A glutamate on a helix, about one turn from an arginine, marked the site studied here on the sulfur carrier subunit of an archaeal molybdopterin synthase. The binder was a nanobody, numbered sequentially along its chain rather than by an antibody scheme. All structures were computer models, and every effect on binding was predicted from them, not measured.

Target sequence: MKVRVLLFATFREVAGTSSLDVELPSGVTVIDVLERLTEIFGEGFKRLLFKEGGKLGDYVRIAVNKSYLRIPEELRRTVCDGDEIAIFPPASGG

Starting nanobody: EVQLVESGGGVVQPGGSLRLSCVASRIPVSLISIAWYRQTPGNQRDWLATISRRGRTYYADSVKGRFTVSRDNAKNTVYLQMNSLRPEDTALYYCRDEARQYWGQGTLVTVSS

Computed backbone of the complex, before any changes:
Amino acid sequence: MKVRVLLFATFREVAGTSSLDVELPSGVTVIDVLERLTEIFGEGFKRLLFKEGGKLGDYVRIAVNKSYLRIPEELRRTVCDGDEIAIFPPASGG
Amino acid sequence: EVQLVESGGGVVQPGGSLRLSCVASRIPVSLISIAWYRQTPGNQRDWLATISRRGRTYYADSVKGRFTVSRDNAKNTVYLQMNSLRPEDTALYYCRDEARQYWGQGTLVTVSS
Repeated sequence: MKVRVLLFATFREVAGTSSLDVELPSGVTVIDVLERLTEIFGEGFKRLLFKEGGKLGDYVRIAVNKSYLRIPEELRRTVCDGDEIAIFPPASGG
Repeated sequence: EVQLVESGGGVVQPGGSLRLSCVASRIPVSLISIAWYRQTPGNQRDWLATISRRGRTYYADSVKGRFTVSRDNAKNTVYLQMNSLRPEDTALYYCRDEARQYWGQGTLVTVSS
């Protein structure tokens, strides 16, 4: 299945792109997509996205089809073919 | 910029095997997450398999058990081993860096009865 990923601000800068399509087996979750992105873009991207212990970085925001996820609960949400996942770094002033 | 070149396509009989090659230049293949796709005329490209930069492998259900992706760092090459080939596997096969939206020329595989 295919998922469209949108990358903003520092995520876009480190990845070198504002978007990409990611191919995944069916039945994967949002966290599985995030882990695949670290395999695609490498360690610098991983350190922006995850803090030690494998937890998502503080104040990182994730939206699926333009709706923000409740974190951490909804990171286990199953993604569907054609879903759009947007990843935002912590807001300024934080 | 990395450049990936596909090769190893040809004509095989149903039930036969073929190994495709994806040769990387300018960057070690171990630093690239590489995916294989195929395309028939008039259709979108179908994802088949991926080998991540850490060596993890992922397969589409349609080819799981028949196709194997592997990597040889010394030859800077990723392989797609295709076994138990069927006429519906006839297609133009591509490899691609997952971080990029660029397509090469591909390599043609024909499975004829």

That glutamate was the target's E39, and the arginine was R36. In the starting model, the binder's CDR2 gathered around E39, with S52 and R53 lying against it and Y58 making a hydrogen bond to it. From CDR3, E98 formed a salt bridge with the target's R36 and rested on I40, while A99 met F41. The framework residues Y37 and W47 lay against the target's strand at E23. Each round mutated the baseline, meaning the best design up to that point, and was compared with it.

Round 1 made R56->E in CDR2, and the variant came out far behind in the prediction. The binder's R56 had only grazed the target's E39, and with glutamate there the nanobody could not be placed reliably. Even a peripheral side chain contributes charge, so putting an acid near E39 may have introduced repulsion. The starting design remained the baseline.

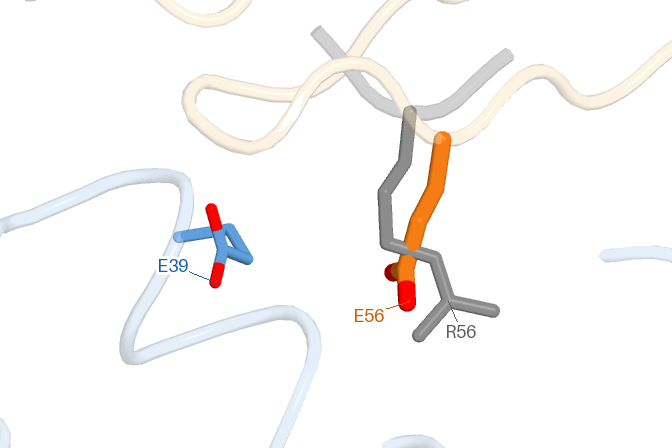
R56->E beside the target's E39, with the old side chain in gray, the new one in orange and target residues in blue. Here and below, any dashes link polar atoms that lie close in one sampled model; the discussion ignores those that don't recur across predictions.

In round 2, Y58->F + A99->F ranked much lower and was dropped. The binder's Y58 had lain against the target's P25 and R36 while hydrogen bonding to E39, and A99 had touched F41. Phenylalanine removed the hydroxyl at the first position and added considerable bulk at the second. With no dependable model of the complex, the blame could not be assigned to either mutation.

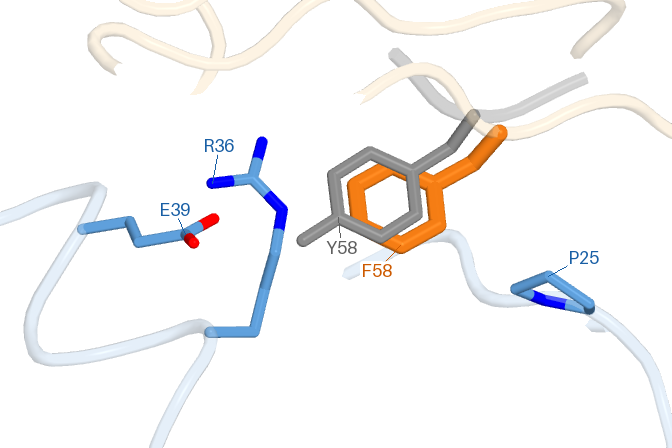
Y58->F with the target's P25, R36 and E39.

Round 3 tested Q101->F in CDR3, which the calculation strongly disfavored. The binder's Q101 had just brushed the target's strand at S19 and L20, and the variant had no convincing placement. So faint a contact did not explain the loss, although a large hydrophobic ring may have suited this edge poorly or disturbed CDR3. Glutamine stayed.

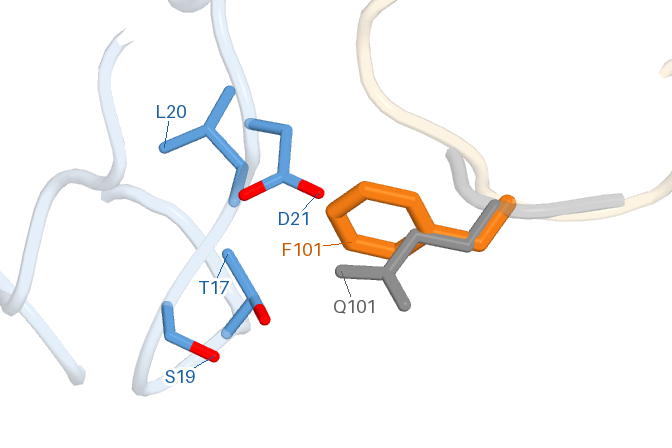
Q101->F laid onto the earlier design's pose, near the target's T17, S19, L20 and D21.

With R56->K + Y58->W in round 4, predicted binding was improved. K56 kept the positive charge but made no consistent contact with the target. W58 covered the target's P25 and R36 as tyrosine had, without the hydrogen bond to E39. Nearby, the binder's T50 now touched and hydrogen bonded to R36, and S52 gained a hydrogen bond to E39. A broad indole suits both a proline ring and the flat end of an arginine, but the two mutations were not separated, so the gain belonged to the pair. Both entered the baseline.

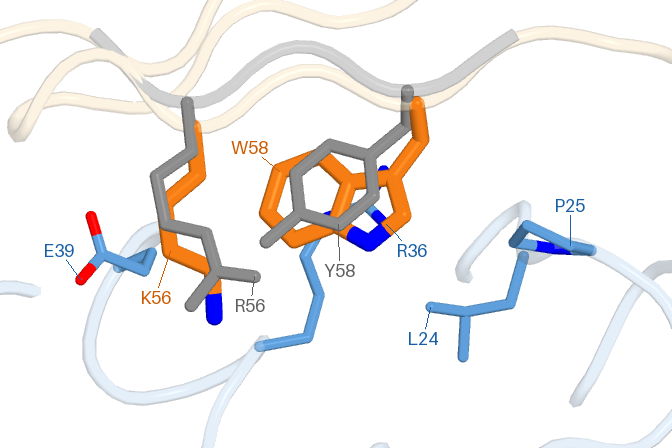
R56->K + Y58->W with the target's L24, P25, R36 and E39.

Round 5 combined S33->G in CDR1 with S52->D in CDR2 and fell far behind in the prediction, with no trustworthy binding position. The binder's S33 had rested on the target's I40, and S52 had hydrogen bonded to E39. Glycine removed the first side chain altogether, while aspartate put a negative charge next to an acid. Either could have done the damage, and neither was kept.

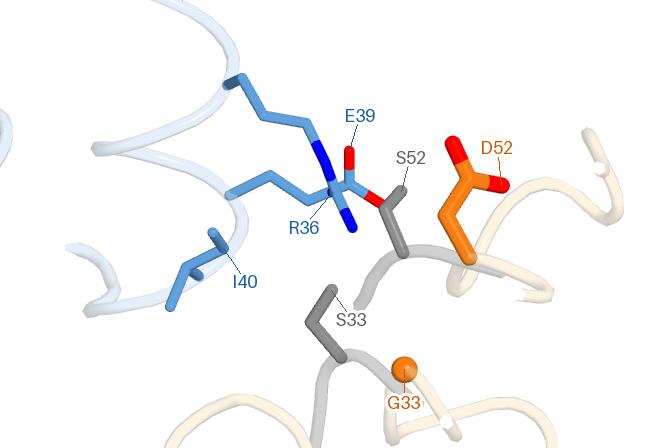
S33->G + S52->D with the target's R36, E39 and I40.

S33->K + E98->D, in round 6, also ranked far below the baseline. Both original binder residues had touched the target's I40, and E98 had supplied the salt bridge to R36. Aspartate keeps that charge but has a shorter reach, and lysine needs much more room than serine. These remained possible explanations only, since the modelling did not settle on a complex.

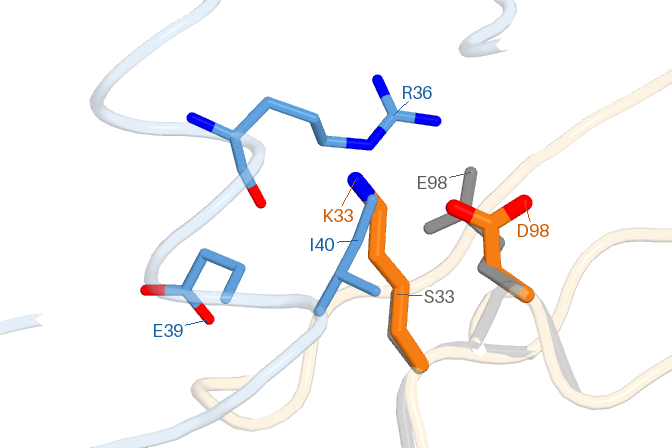
S33->K + E98->D laid onto the earlier design's pose, with the target's R36, E39 and I40.

Round 7 made S52->D alone, and predicted binding was sharply reduced, again without a reliable pose. The serine hydroxyl could donate a hydrogen bond to the target's E39, whereas a charged aspartate could not and would probably repel it. This mutation was therefore sufficient for a loss like that of round 5, leaving the effect of S33->G unknown. The baseline kept S52.

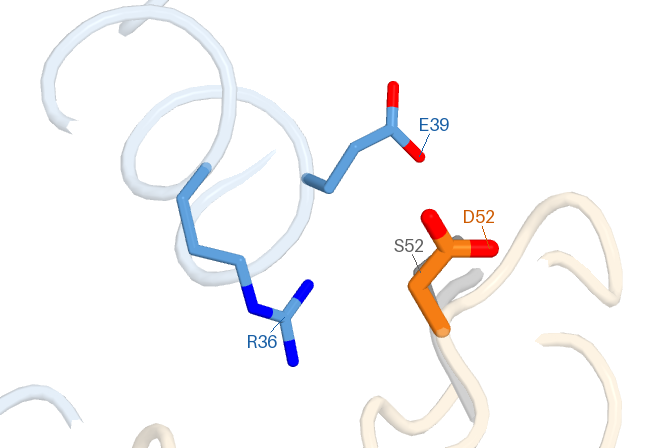
S52->D with the target's R36 and E39.

In round 8, R54->S in CDR2 came out ahead in the prediction. In the baseline, the binder's R54 had lain against the target's E39, forming a salt bridge and a backbone hydrogen bond with it, but had also come close to the positively charged K46. Serine retained the backbone bond and offered a side-chain hydrogen bond to E39 without the charge. Relief from repulsion by K46 plausibly outweighed the lost salt bridge, a reminder to look at all the neighbors of a charged residue. S54 was carried forward.

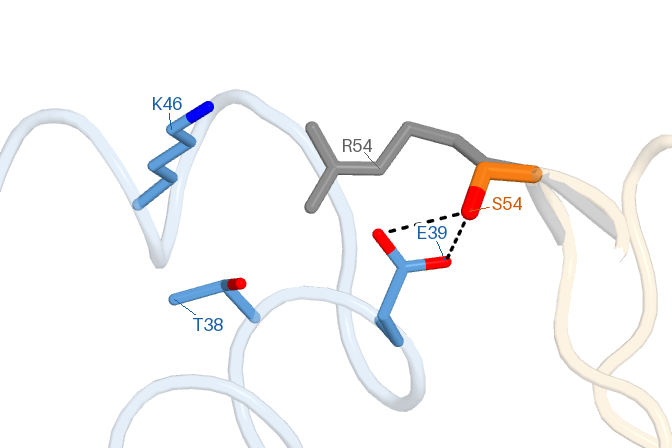
R54->S with the target's T38, E39 and K46.

Predicted binding was essentially unchanged by Q101->E in round 9. The binder's glutamine had skimmed the target's T17, S19 and L20, and glutamate held no lasting contact there. Elsewhere, the framework residue D61 picked up a hydrogen bond to the target's S26, with no evident net benefit. Position 101 thus seemed to tolerate a polar residue of similar size, though it had not tolerated phenylalanine. The baseline stayed as it was.

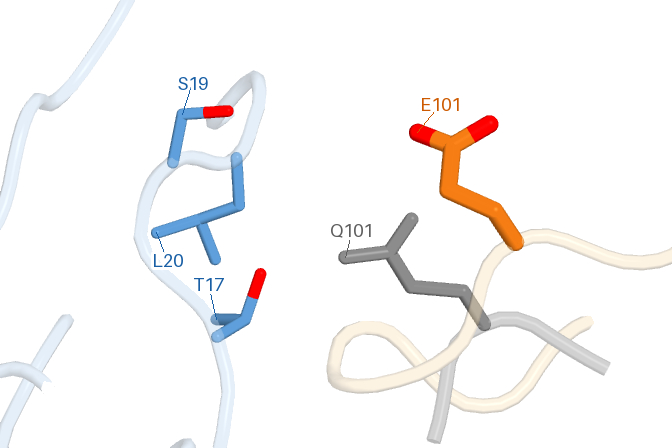
Q101->E near the target's T17, S19 and L20.

Round 10 introduced E98->W, which was heavily disfavored by the calculation and yielded no credible pose. Tryptophan could in principle have covered the target's I40, but it could not replace the salt bridge from the binder's E98 to R36. Loss of that charge pair, perhaps together with crowding, was the likely cause. E98 was retained.

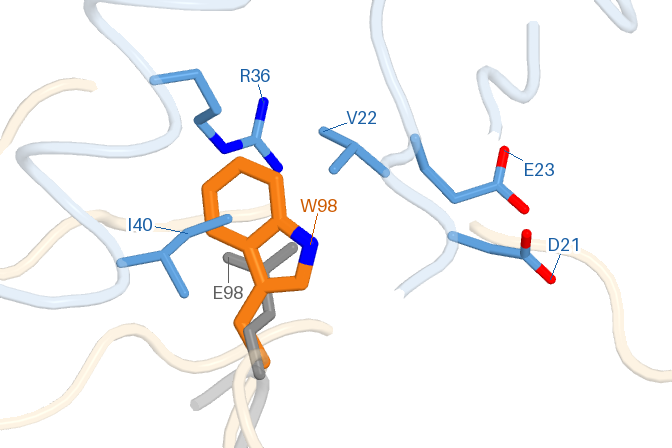
E98->W laid onto the earlier design's pose, with the target's D21, V22, E23, R36 and I40.

For round 11, S33->R + S52->T ranked far lower and was discarded. Arginine put a long, charged chain where the binder's small S33 had met the target's I40. Threonine preserved the hydroxyl that S52 had used to bond to E39, but added a methyl group beside it. Crowding at either spot was conceivable, though no firm placement emerged to distinguish them.

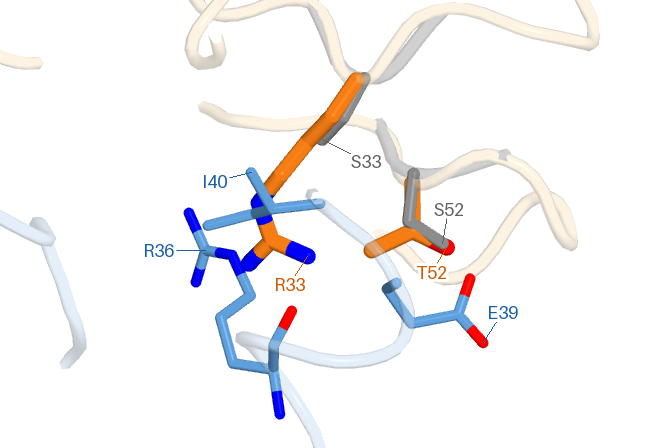
S33->R + S52->T laid onto the earlier design's pose, with the target's R36, E39 and I40.

The calculation put R53->D, the CDR2 mutation of round 12, far behind the baseline. The binder's R53 had hydrogen bonded to the backbone of the target's E39 and I40 and lain against E39 and G42. Backbone carbonyls at the end of a helix welcome a positively charged donor. Aspartate offered the opposite charge and less reach, which may explain why the nanobody lost its well-defined position. Arginine stayed.

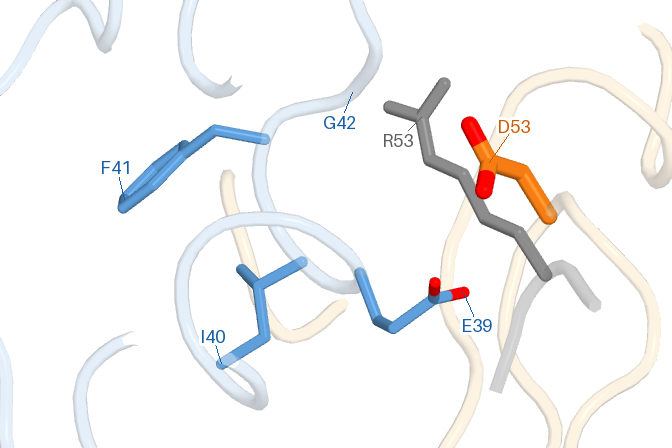
R53->D with the target's E39, I40, F41 and G42.

Round 13 paired R53->N with E98->Y, and predicted binding dropped steeply. Asparagine could still donate hydrogen bonds, but lacked the length and charge with which the binder's R53 had reached the target's backbone. Tyrosine gave up the salt bridge to R36. The complex could not be modelled with confidence, and the rejected pair echoed the earlier losses at both positions without isolating either mutation.

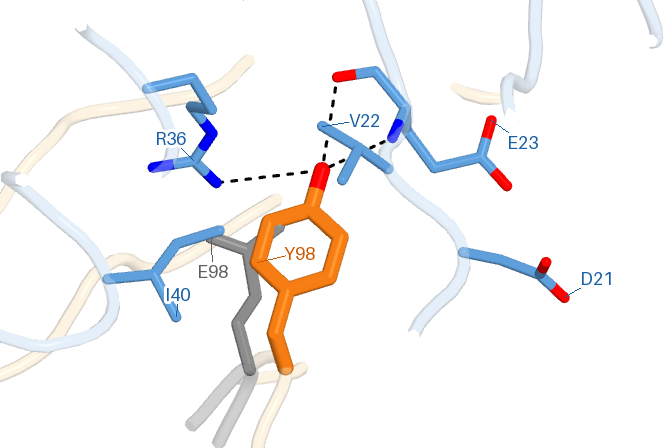
E98->Y with the target's D21, V22, E23, R36 and I40.

In round 14, W58->H was strongly disfavored by the calculation, leaving no dependable pose. The binder's W58 had spread across the target's P25 and R36. Histidine is smaller and more polar than either tryptophan or the original tyrosine, and probably covered that surface too poorly. The baseline kept W58.

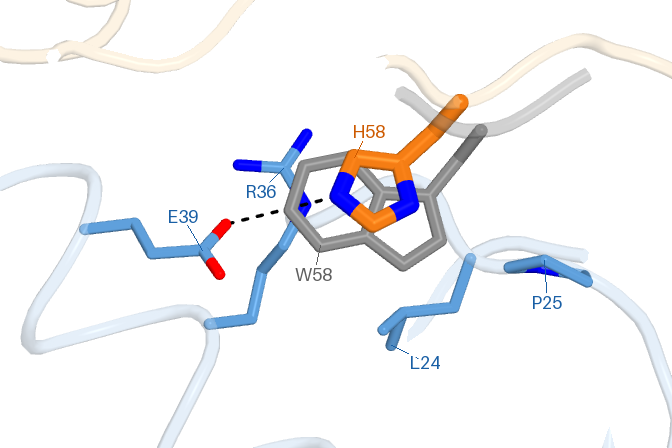
W58->H with the target's L24, P25, R36 and E39.

S33->T + S54->D ranked much lower in round 15, although this time the contacts could be read. The binder's T33 still touched the target's I40 and added a hydrogen bond to the backbone of E39. D54 kept its backbone bond to E39 but replaced serine's side-chain bond with a nearby like charge. The binder's Y37 also lost touch with E23, and T50 with R36. Repulsion from D54 was the natural suspect, but T33 was not tested separately. Neither was adopted.

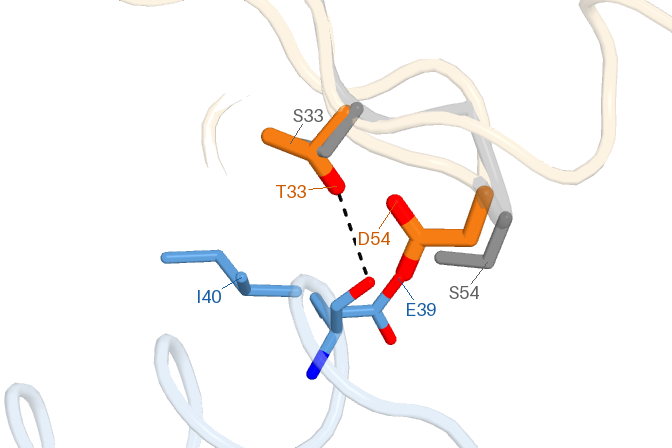
S33->T + S54->D with the target's E39 and I40.

Round 16 made T50->S in CDR2, and predicted binding was improved. Serine preserved the hydrogen bond to the target's R36 while giving up threonine's packing against it. The binder's R53 gained a hydrogen bond to the backbone of F41, W58 came against E39, and D61 bonded to S26. In exchange, R53 no longer lay against E39, and S54 lost its backbone bond to it. Removing a methyl group may have let CDR2 settle differently, though no single contact explained the gain. S50 joined the baseline.

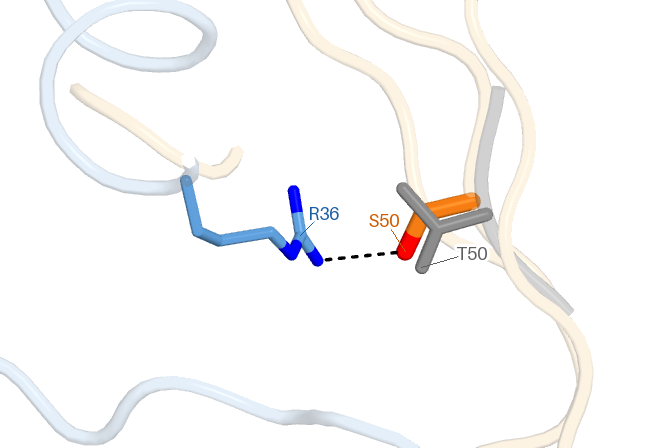
T50->S beside the target's R36.

The best design overall carried T50->S + R54->S + R56->K + Y58->W, all in CDR2. It ranked far above the starting nanobody in the prediction, and its interface was modelled with moderate confidence.

Final nanobody: EVQLVESGGGVVQPGGSLRLSCVASRIPVSLISIAWYRQTPGNQRDWLASISRSGKTWYADSVKGRFTVSRDNAKNTVYLQMNSLRPEDTALYYCRDEARQYWGQGTLVTVSS

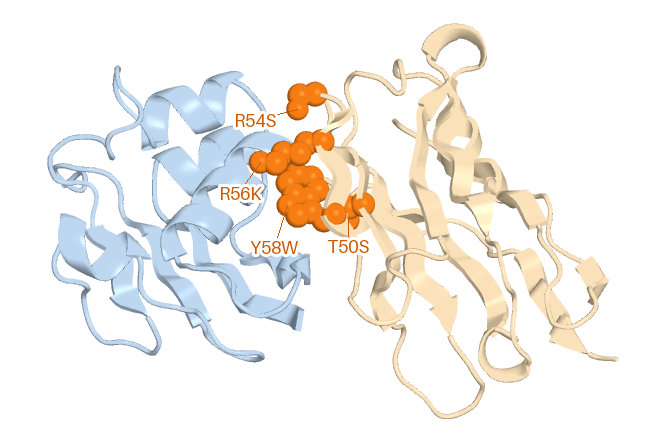
The whole final complex, with the target in pale blue, the binder in pale orange and the side chains that differ from the start as orange spheres.

Against this target, the predictions favored a binder organized around the target's R36 and E39. For R36, they favored glutamate at binder position 98, a small hydroxyl at 50 and a broad aromatic ring at 58 that also covered P25. For E39, they favored serines at 52 and 54 as neutral hydrogen-bond donors, with arginine at 53 reaching the backbone at the helix end. The binder's small S33 and A99 met the target's I40 and F41, although neither was mutated alone, and the untested Y37 and W47 supported the contact along the strand.

The predictions argued chiefly against acids in CDR2 near the target's E39, as in the variants at binder positions 52, 53, 54 and 56. They also disfavored aromatic rings at 98 or 101 and histidine at 58, and preferred serine to arginine at 54, where a positive charge approached the target's K46.